# Shaping a nanobody against an Actinomycetes nucleotidyltransferase

The target is a nucleotidyltransferase from Actinomycetes, or possibly one domain of it. The binder is a 125-residue nanobody.

Target sequence: MFQELLSLELPTADFVIAGSGPMLAHGIKPEIGDLDIVARGAAWKKAISLGEPVPAPLGYVEHVLFFSGNVEVLNGWFAYSVDELIEEADVFSGLNFSPLKRVLEWKTQLARKKDRADIEAIHRYLRTRT

Starting nanobody: DVQLVESGGGLVQPGGSLRLSCAASGRTLSYYTTGWFRQAPGKAREFVVAIDFIGDTKDAVSLEGRFTISRDNAKNTVYLQINSLRPEDTAVYYCASRPGSLEHGEYSESNYDYWGQGTLVTVSS

The two are predicted to dock like this:
Amino acid sequence: MFQELLSLELPTADFVIAGSGPMLAHGIKPEIGDLDIVARGAAWKKAISLGEPVPAPLGYVEHVLFFSGNVEVLNGWFAYSVDELIEEADVFSGLNFSPLKRVLEWKTQLARKKDRADIEAIHRYLRTRT
Amino acid sequence: DVQLVESGGGLVQPGGSLRLSCAASGRTLSYYTTGWFRQAPGKAREFVVAIDFIGDTKDAVSLEGRFTISRDNAKNTVYLQINSLRPEDTAVYYCASRPGSLEHGEYSESNYDYWGQGTLVTVSS
């Protein structure tokens, strides 16, 4: 999935990897189903030049799906400021990832069965680091 | 758990090339940081090269780019290509891995969770 993301040549300063992506970077989760890319400015403009933007379930948010849904690029994420998500990001291998604190917030809000397991895994990981 | 098995070691002449394989089982290495280390007779084990969880590579500067790592996710295998072999490259070569990023820890063997048993490379003098 990361090589597919990189092939889009999105300006890395203008997106952040959200969803479960930060769990991969920390080694908490060995696999995920897709990459959720929250983009602004030139990164969003590039994405919509490569694919068709359509309304996403989150209301004012549009998304573009690439590579059979392996990479999803969105112009917003819940009620968060995209600028703030990018500014607060942790950097792994030159890519912006949301902090685990934020991952906990949106998984708690989603409250799906799979999110409860992920929340527990993040808490377990954080306990071993304090 | 991940199990790692190195192969491809053997006797080679100076100036030759060799490709080592690190076959993984138990879990895919797609989002693992995987590295190669080596231990020459009578010396400490040292870092050679790594490929991180997104596919970026880092090598030991002293090896002058003679060592190249790659990953084949379909075969769940990581490769070490060794070119322009020298007698000082004689060592046991080890594959090591862990999930996710090592941030600044690619060079330290203590940061890797899983290790192979090693494969011997002998370069004739």

Numbering runs sequentially along each chain and follows no antibody scheme. The target site combines helical residues, including Phe2, Leu24 and Ala25, with strand residues such as Asp90, Phe92 and Phe97, while loops supply Gly27 and Ser93.

All structures and binding effects here are model predictions, and experiments might show something different. Each step mutates the template, meaning the best design so far.

## The CDR loops around target Phe92 and Phe2

Step 1 makes Ser101→Gly in CDR3, and the modelled interface improves. Serine rests against target Phe92 and shares a backbone hydrogen bond with target Ala25. Glycine keeps only the bond, so the gain may come from less crowding or a more comfortable backbone shape. Gly101 enters the template.

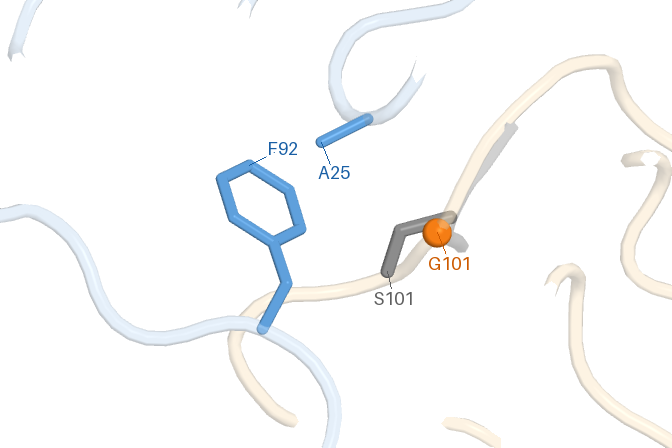
Ser101→Gly, with the old side chain in gray, the new residue in orange and target Ala25 and Phe92 in blue. Here and below, any dashes link polar atoms that lie close in one sampled model; the description keeps to bonds found in a majority of the models.

Step 2, Ser30→Phe in CDR1, leaves the modelled interface essentially unchanged. Neither residue makes lasting contact with the target, so the added ring apparently finds no partner. The template keeps Ser30.

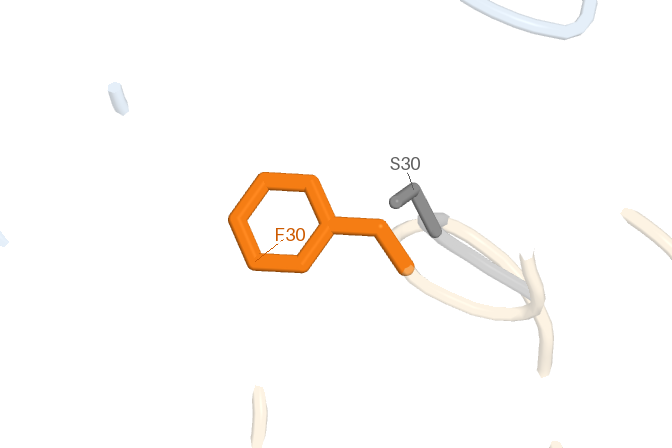
Ser30→Phe, with no target residue near enough to draw.

Step 3 pairs Gly55→Ala in CDR2 with Glu103→Gln in CDR3. The modelled interface improves. Glu103 puts a negative charge near target Asp90, and glutamine removes that charge while still lying against target Phe92. Ala55 adds a faint contact with target Gln3 that glycine lacks. Relief of repulsion is a plausible cause, though neither mutation is tested alone. Both are carried forward.

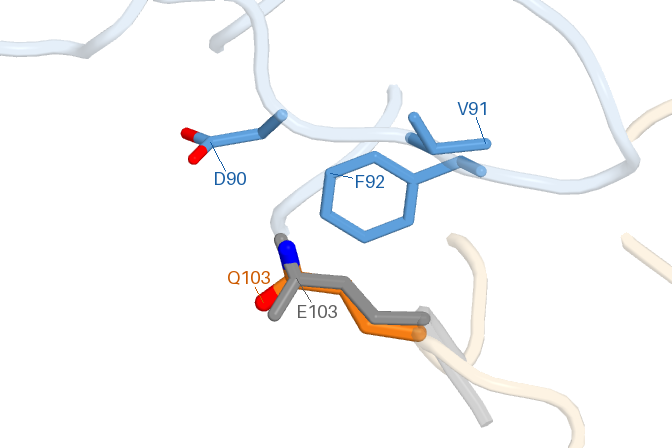
Glu103→Gln beside target Asp90, Val91 and Phe92.

With Arg98→Gln, Pro99→Thr and Gln103→Val in step 4, the modelled interface deteriorates sharply. In the template, Arg98 grazes target His26, Pro99 sits on target Gly27 and Gln103 meets target Phe92. The variant has no reliable placement on the target, so its contacts cannot be read. The loss could stem from any of the three mutations, and none is kept.

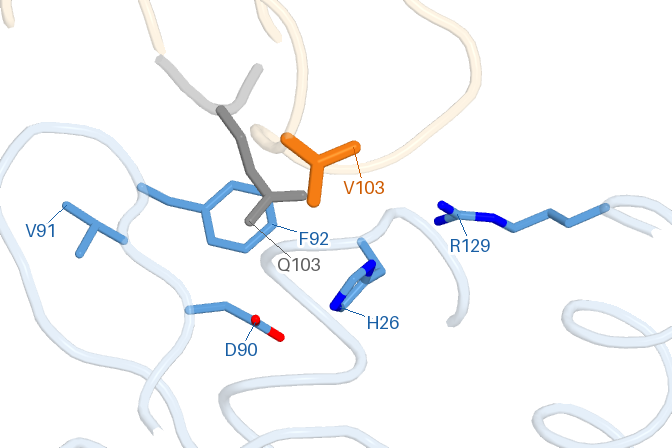
Gln103→Val laid onto the template's pose, near target His26, Asp90 and Phe92.

Step 5 introduces Tyr31→Ala and Pro99→Ala, and the modelled interface deteriorates severely. Tyr31 normally covers target Phe2 and Leu24, while Pro99 lies against target Gly27. With both rings reduced to methyl groups, the binding arrangement becomes uncertain, probably through lost nonpolar contact or a looser CDR3. The template stands.

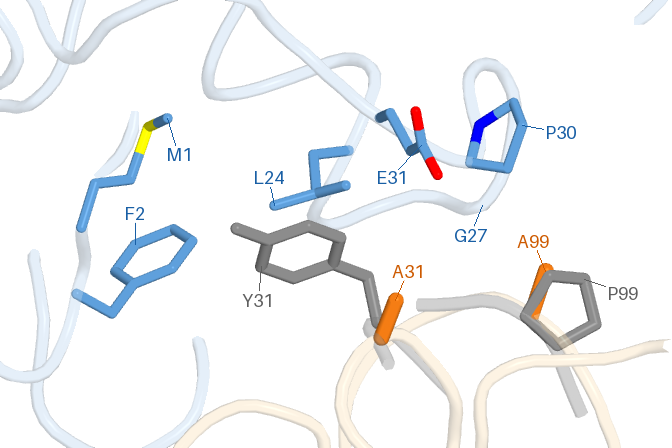
Tyr31→Ala and Pro99→Ala with target Phe2, Leu24 and Gly27.

Step 6 combines Phe53→Val with Gly101→Tyr, bringing a large deterioration in the modelled interface. Phe53 nestles among target Phe2, Ala25, Phe92 and Phe97, and Gly101 bonds to the backbone of that same alanine. The variant cannot be placed with confidence. Valine may underfill the hydrophobic patch, tyrosine may crowd the backbone contact, or both may happen. Neither is retained.

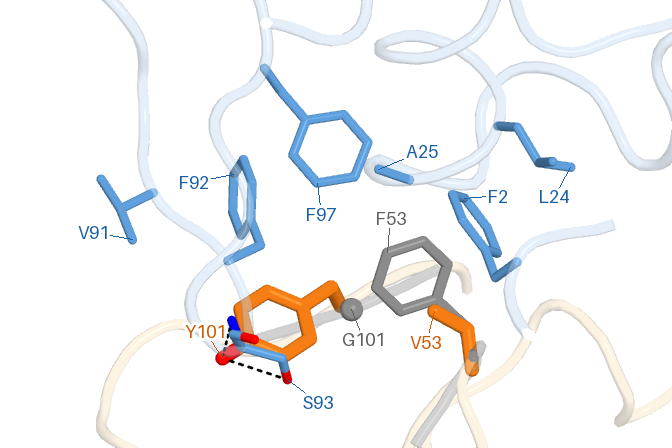
Gly101→Tyr and Phe53→Val among target Phe2, Ala25, Phe92 and Phe97.

## Target Ser93 and its surroundings

In step 7, Asp52→Phe makes the modelled interface deteriorate. Aspartate hydrogen-bonds to target Ser93, whereas phenylalanine only brushes it. The ring has no polar group to accept the bond, which likely explains the loss. Asp52 stays.

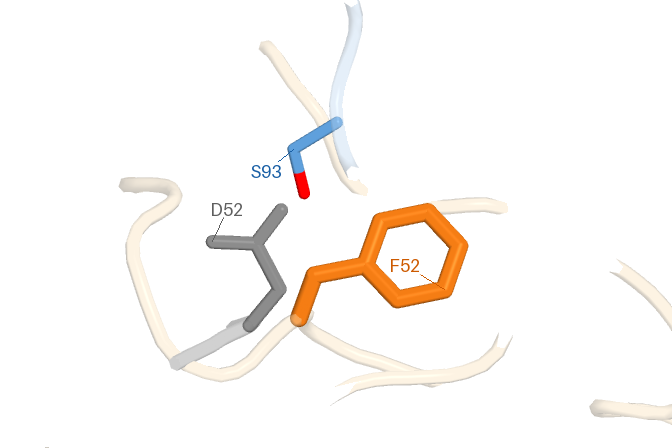
Asp52→Phe next to target Ser93.

Step 8 brings together Asp52→Gly, Ile54→Asn and the reversion Gly101→Ser. The modelled interface deteriorates greatly, and no dependable arrangement emerges. Glycine lacks the side chain that bonds to target Ser93, and asparagine puts a polar amide where Ile54 meets target Phe2 and Ser93. Ser101 also undoes the earlier gain beside target Ala25. All three may contribute, and all are dropped.

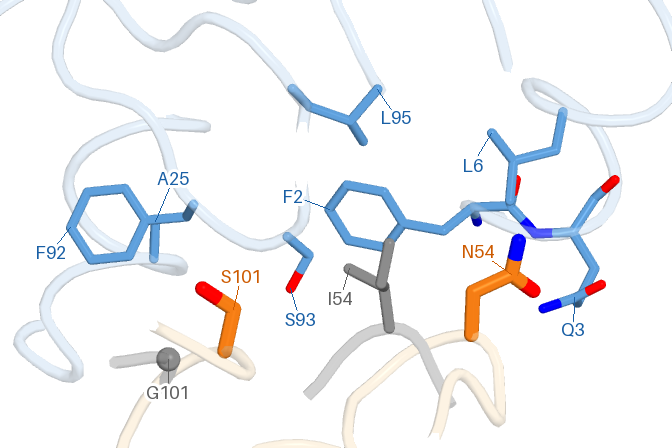
Ile54→Asn and Gly101→Ser laid onto the template's pose, near target Phe2, Ala25, Phe92 and Ser93.

Step 9 tests Ile54→Asp alone, and the modelled interface deteriorates steeply. Ile54 presses its side chain against target Phe2 and Ser93 and hydrogen-bonds through its backbone to target Gln3. The aspartate variant has no trustworthy placement. A carboxylate is probably costly to bury here, and it also lacks isoleucine's shape. The template keeps Ile54.

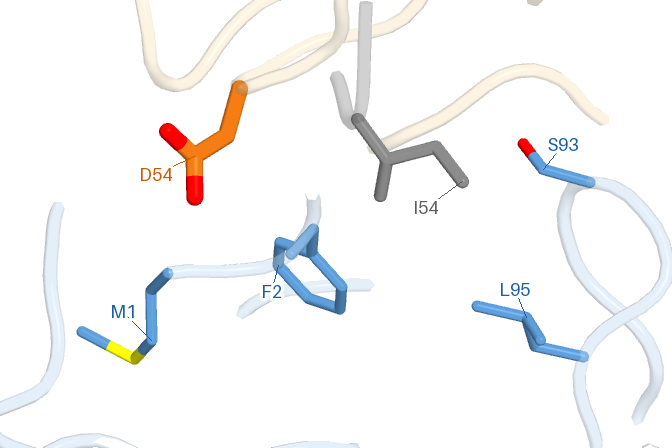
Ile54→Asp laid onto the template's pose, beside target Phe2, Ser93 and Leu95.

Step 10 applies Phe53→Val, Pro99→Ala and Leu102→Met. The modelled interface deteriorates heavily, leaving the nanobody's position unresolved. Leu102 only skims target Phe92, whereas Phe53 occupies the target's aromatic patch and Pro99 covers target Gly27. The two lost rings seem the likelier cause, although this combination cannot establish that. The template is unchanged.

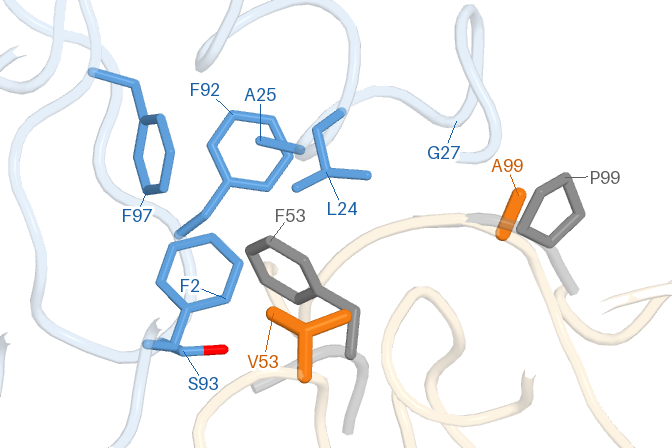
Phe53→Val and Pro99→Ala with target Phe2, Gly27, Phe92 and Phe97.

With Asp56→Leu, Leu102→Ile and Glu109→Pro in step 11, the modelled interface improves. Asp56 has no persistent partner, but leucine lightly touches target Leu6 and Ser93. Ile102 skims target Phe92 as leucine does, and position 109 has no stable target contact before or after. A little more nonpolar contact or the removal of two negative charges may help, but such faint contacts do not settle the cause. All three join the template.

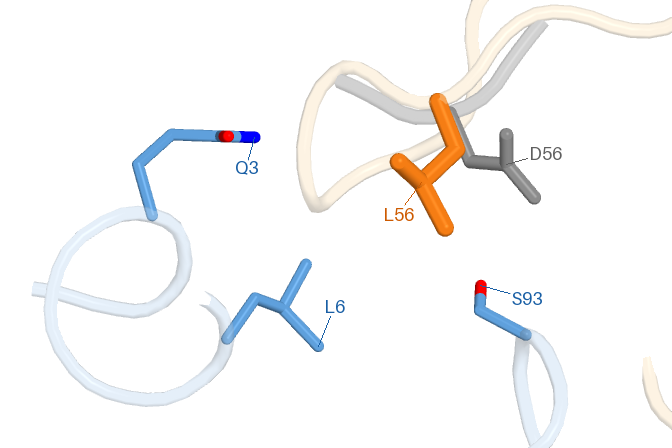
Asp56→Leu near target Gln3, Leu6 and Ser93.

Step 12 makes Leu56→Asn and Asp113→Asn, and the modelled interface deteriorates. Asn56 still grazes target Ser93 but no longer reaches target Leu6, while neither residue at 113 engages the target steadily. This fits a benefit from nonpolar character at 56, though an indirect effect of Asn113 remains possible. Both are discarded.

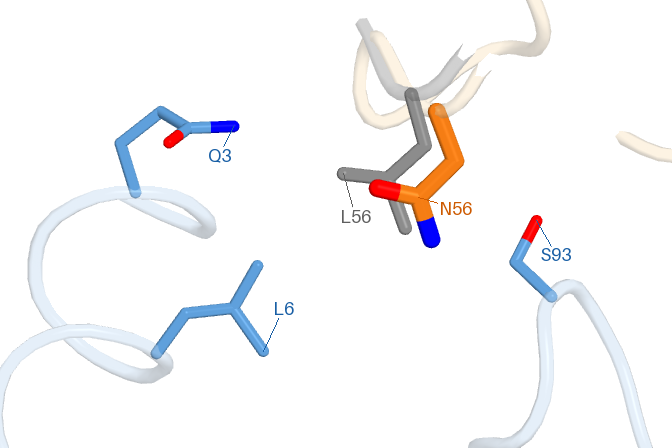
Leu56→Asn near target Gln3, Leu6 and Ser93.

Under Asp52→Thr, Ala55→Asp and Ile102→Val in step 13, the modelled interface holds about level. Threonine preserves the hydrogen bond to target Ser93, suggesting that the bond matters more than aspartate's charge. Asp55 and Val102 retain light contacts with target Gln3 and Phe92, respectively, and Ile54 gains contact with target Leu95. Opposing effects could be cancelling out. The template stays as it is.

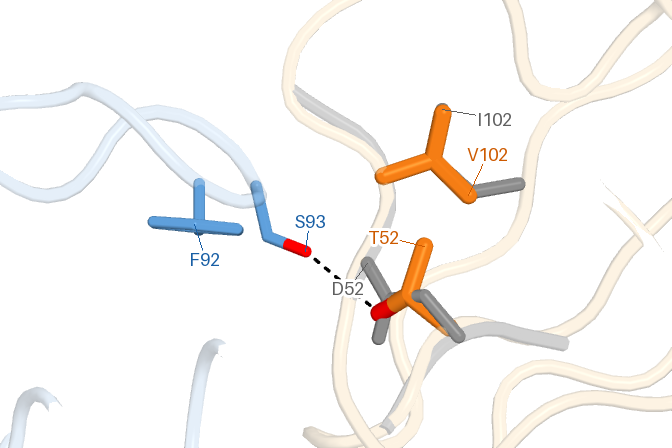
Asp52→Thr and Ile102→Val beside target Phe92 and Ser93.

## The contacts at target Phe2 and Gly27

Step 14 is Tyr31→Asp, and the modelled interface deteriorates sharply. Aspartate still meets target Leu24 but loses tyrosine's contact with target Phe2. A new hydrogen bond from binder Arg98 to the backbone of target His26 does not compensate. The broad ring probably spans these hydrophobic residues in a way that a short, charged side chain cannot. Tyr31 remains.

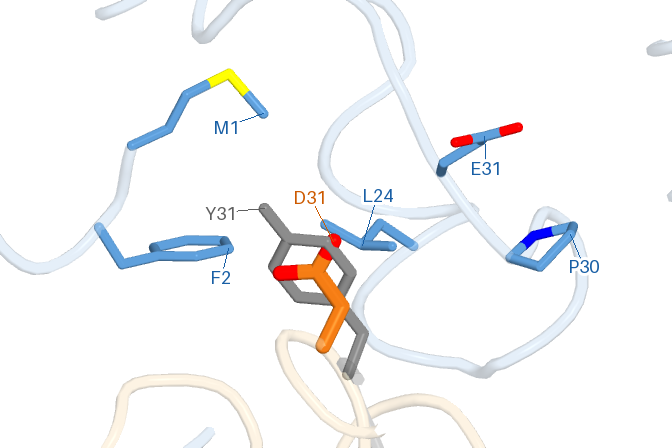
Tyr31→Asp with target Phe2, Leu24, Pro30 and Glu31.

After Ile54→Ser in step 15, the modelled interface deteriorates severely. Isoleucine's contacts with target Phe2, Gln3 and Ser93 give way to an uncertain placement. Serine is uncharged, so charge alone cannot explain this position's sensitivity, and the loss of a well-fitted hydrophobic side chain is more likely. The mutation is dropped.

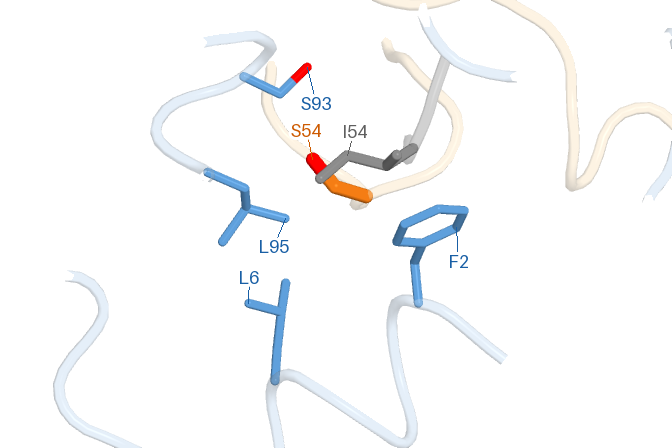
Ile54→Ser among target Phe2, Leu6, Ser93 and Leu95.

Step 16, Pro99→Ser, produces a large deterioration in the modelled interface. Proline lies against target Gly27, where the absence of a side chain allows a close approach, but the serine variant has no reliable binding geometry. This single mutation shows that Pro99 matters by itself, perhaps both as a contact surface and as a brace for CDR3. The template keeps it.

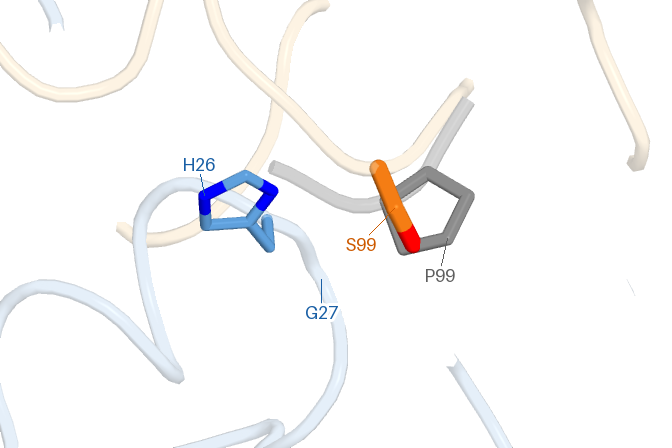
Pro99→Ser beside target His26 and Gly27.

Step 17 makes Ile54→Leu. The modelled interface deteriorates greatly. Leucine retains the contacts with target Phe2 and Ser93 and the backbone bond to target Gln3, and even reaches target Leu95, so the contacts do not explain the result. Isoleucine branches closer to the backbone, which might support a loop shape that leucine, serine, aspartate and asparagine do not. Ile54 stays.

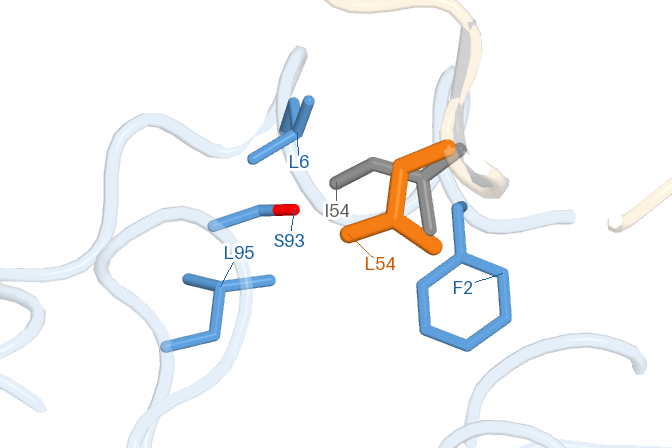
Ile54→Leu among target Phe2, Leu6, Ser93 and Leu95.

## The whole interface

The best design is the template from step 11, carrying Gly55→Ala, Asp56→Leu, Ser101→Gly, Leu102→Ile, Glu103→Gln and Glu109→Pro. Its modelled interface is greatly improved over the start and is predicted with confidence.

Final nanobody: DVQLVESGGGLVQPGGSLRLSCAASGRTLSYYTTGWFRQAPGKAREFVVAIDFIALTKDAVSLEGRFTISRDNAKNTVYLQINSLRPEDTAVYYCASRPGGIQHGEYSPSNYDYWGQGTLVTVSS

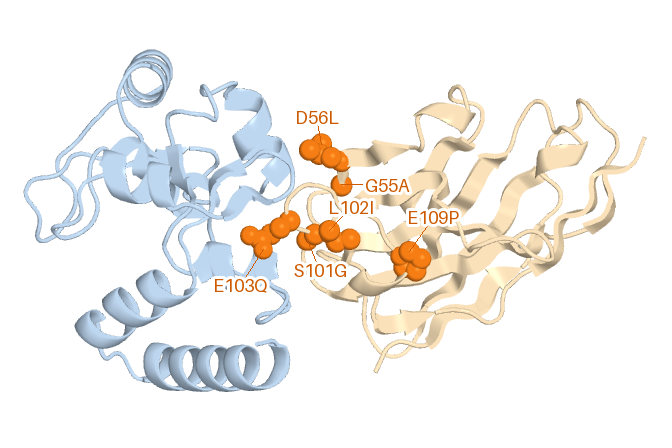
The final complex, with the target in pale blue, the binder in pale orange and side chains that differ from the start as orange spheres.

The predictions favor a binder that meets this largely hydrophobic site with closely fitted side chains. In the best design, Tyr31 spans target Phe2 and Leu24, Ile54 meets target Phe2 and Ser93, and Pro99 covers target Gly27. Single mutations support all three. An aromatic ring at 53, against target Ala25, Phe92 and Phe97, also appears preferred, although it is only replaced alongside other mutations.

Around this core, the predictions favor a small hydrogen-bonding side chain at 52 for target Ser93, and glycine at 101 for the backbone contact with target Ala25. Combined mutations more tentatively support neutral glutamine at 103, on target Phe92 and near Asp90, and leucine at 56, near target Leu6. The changes to avoid are shrinking the core rings, trading the hydrogen bond at 52 for bulk, probably placing negative charge beside target Asp90, and replacing Ile54, even with its isomer leucine.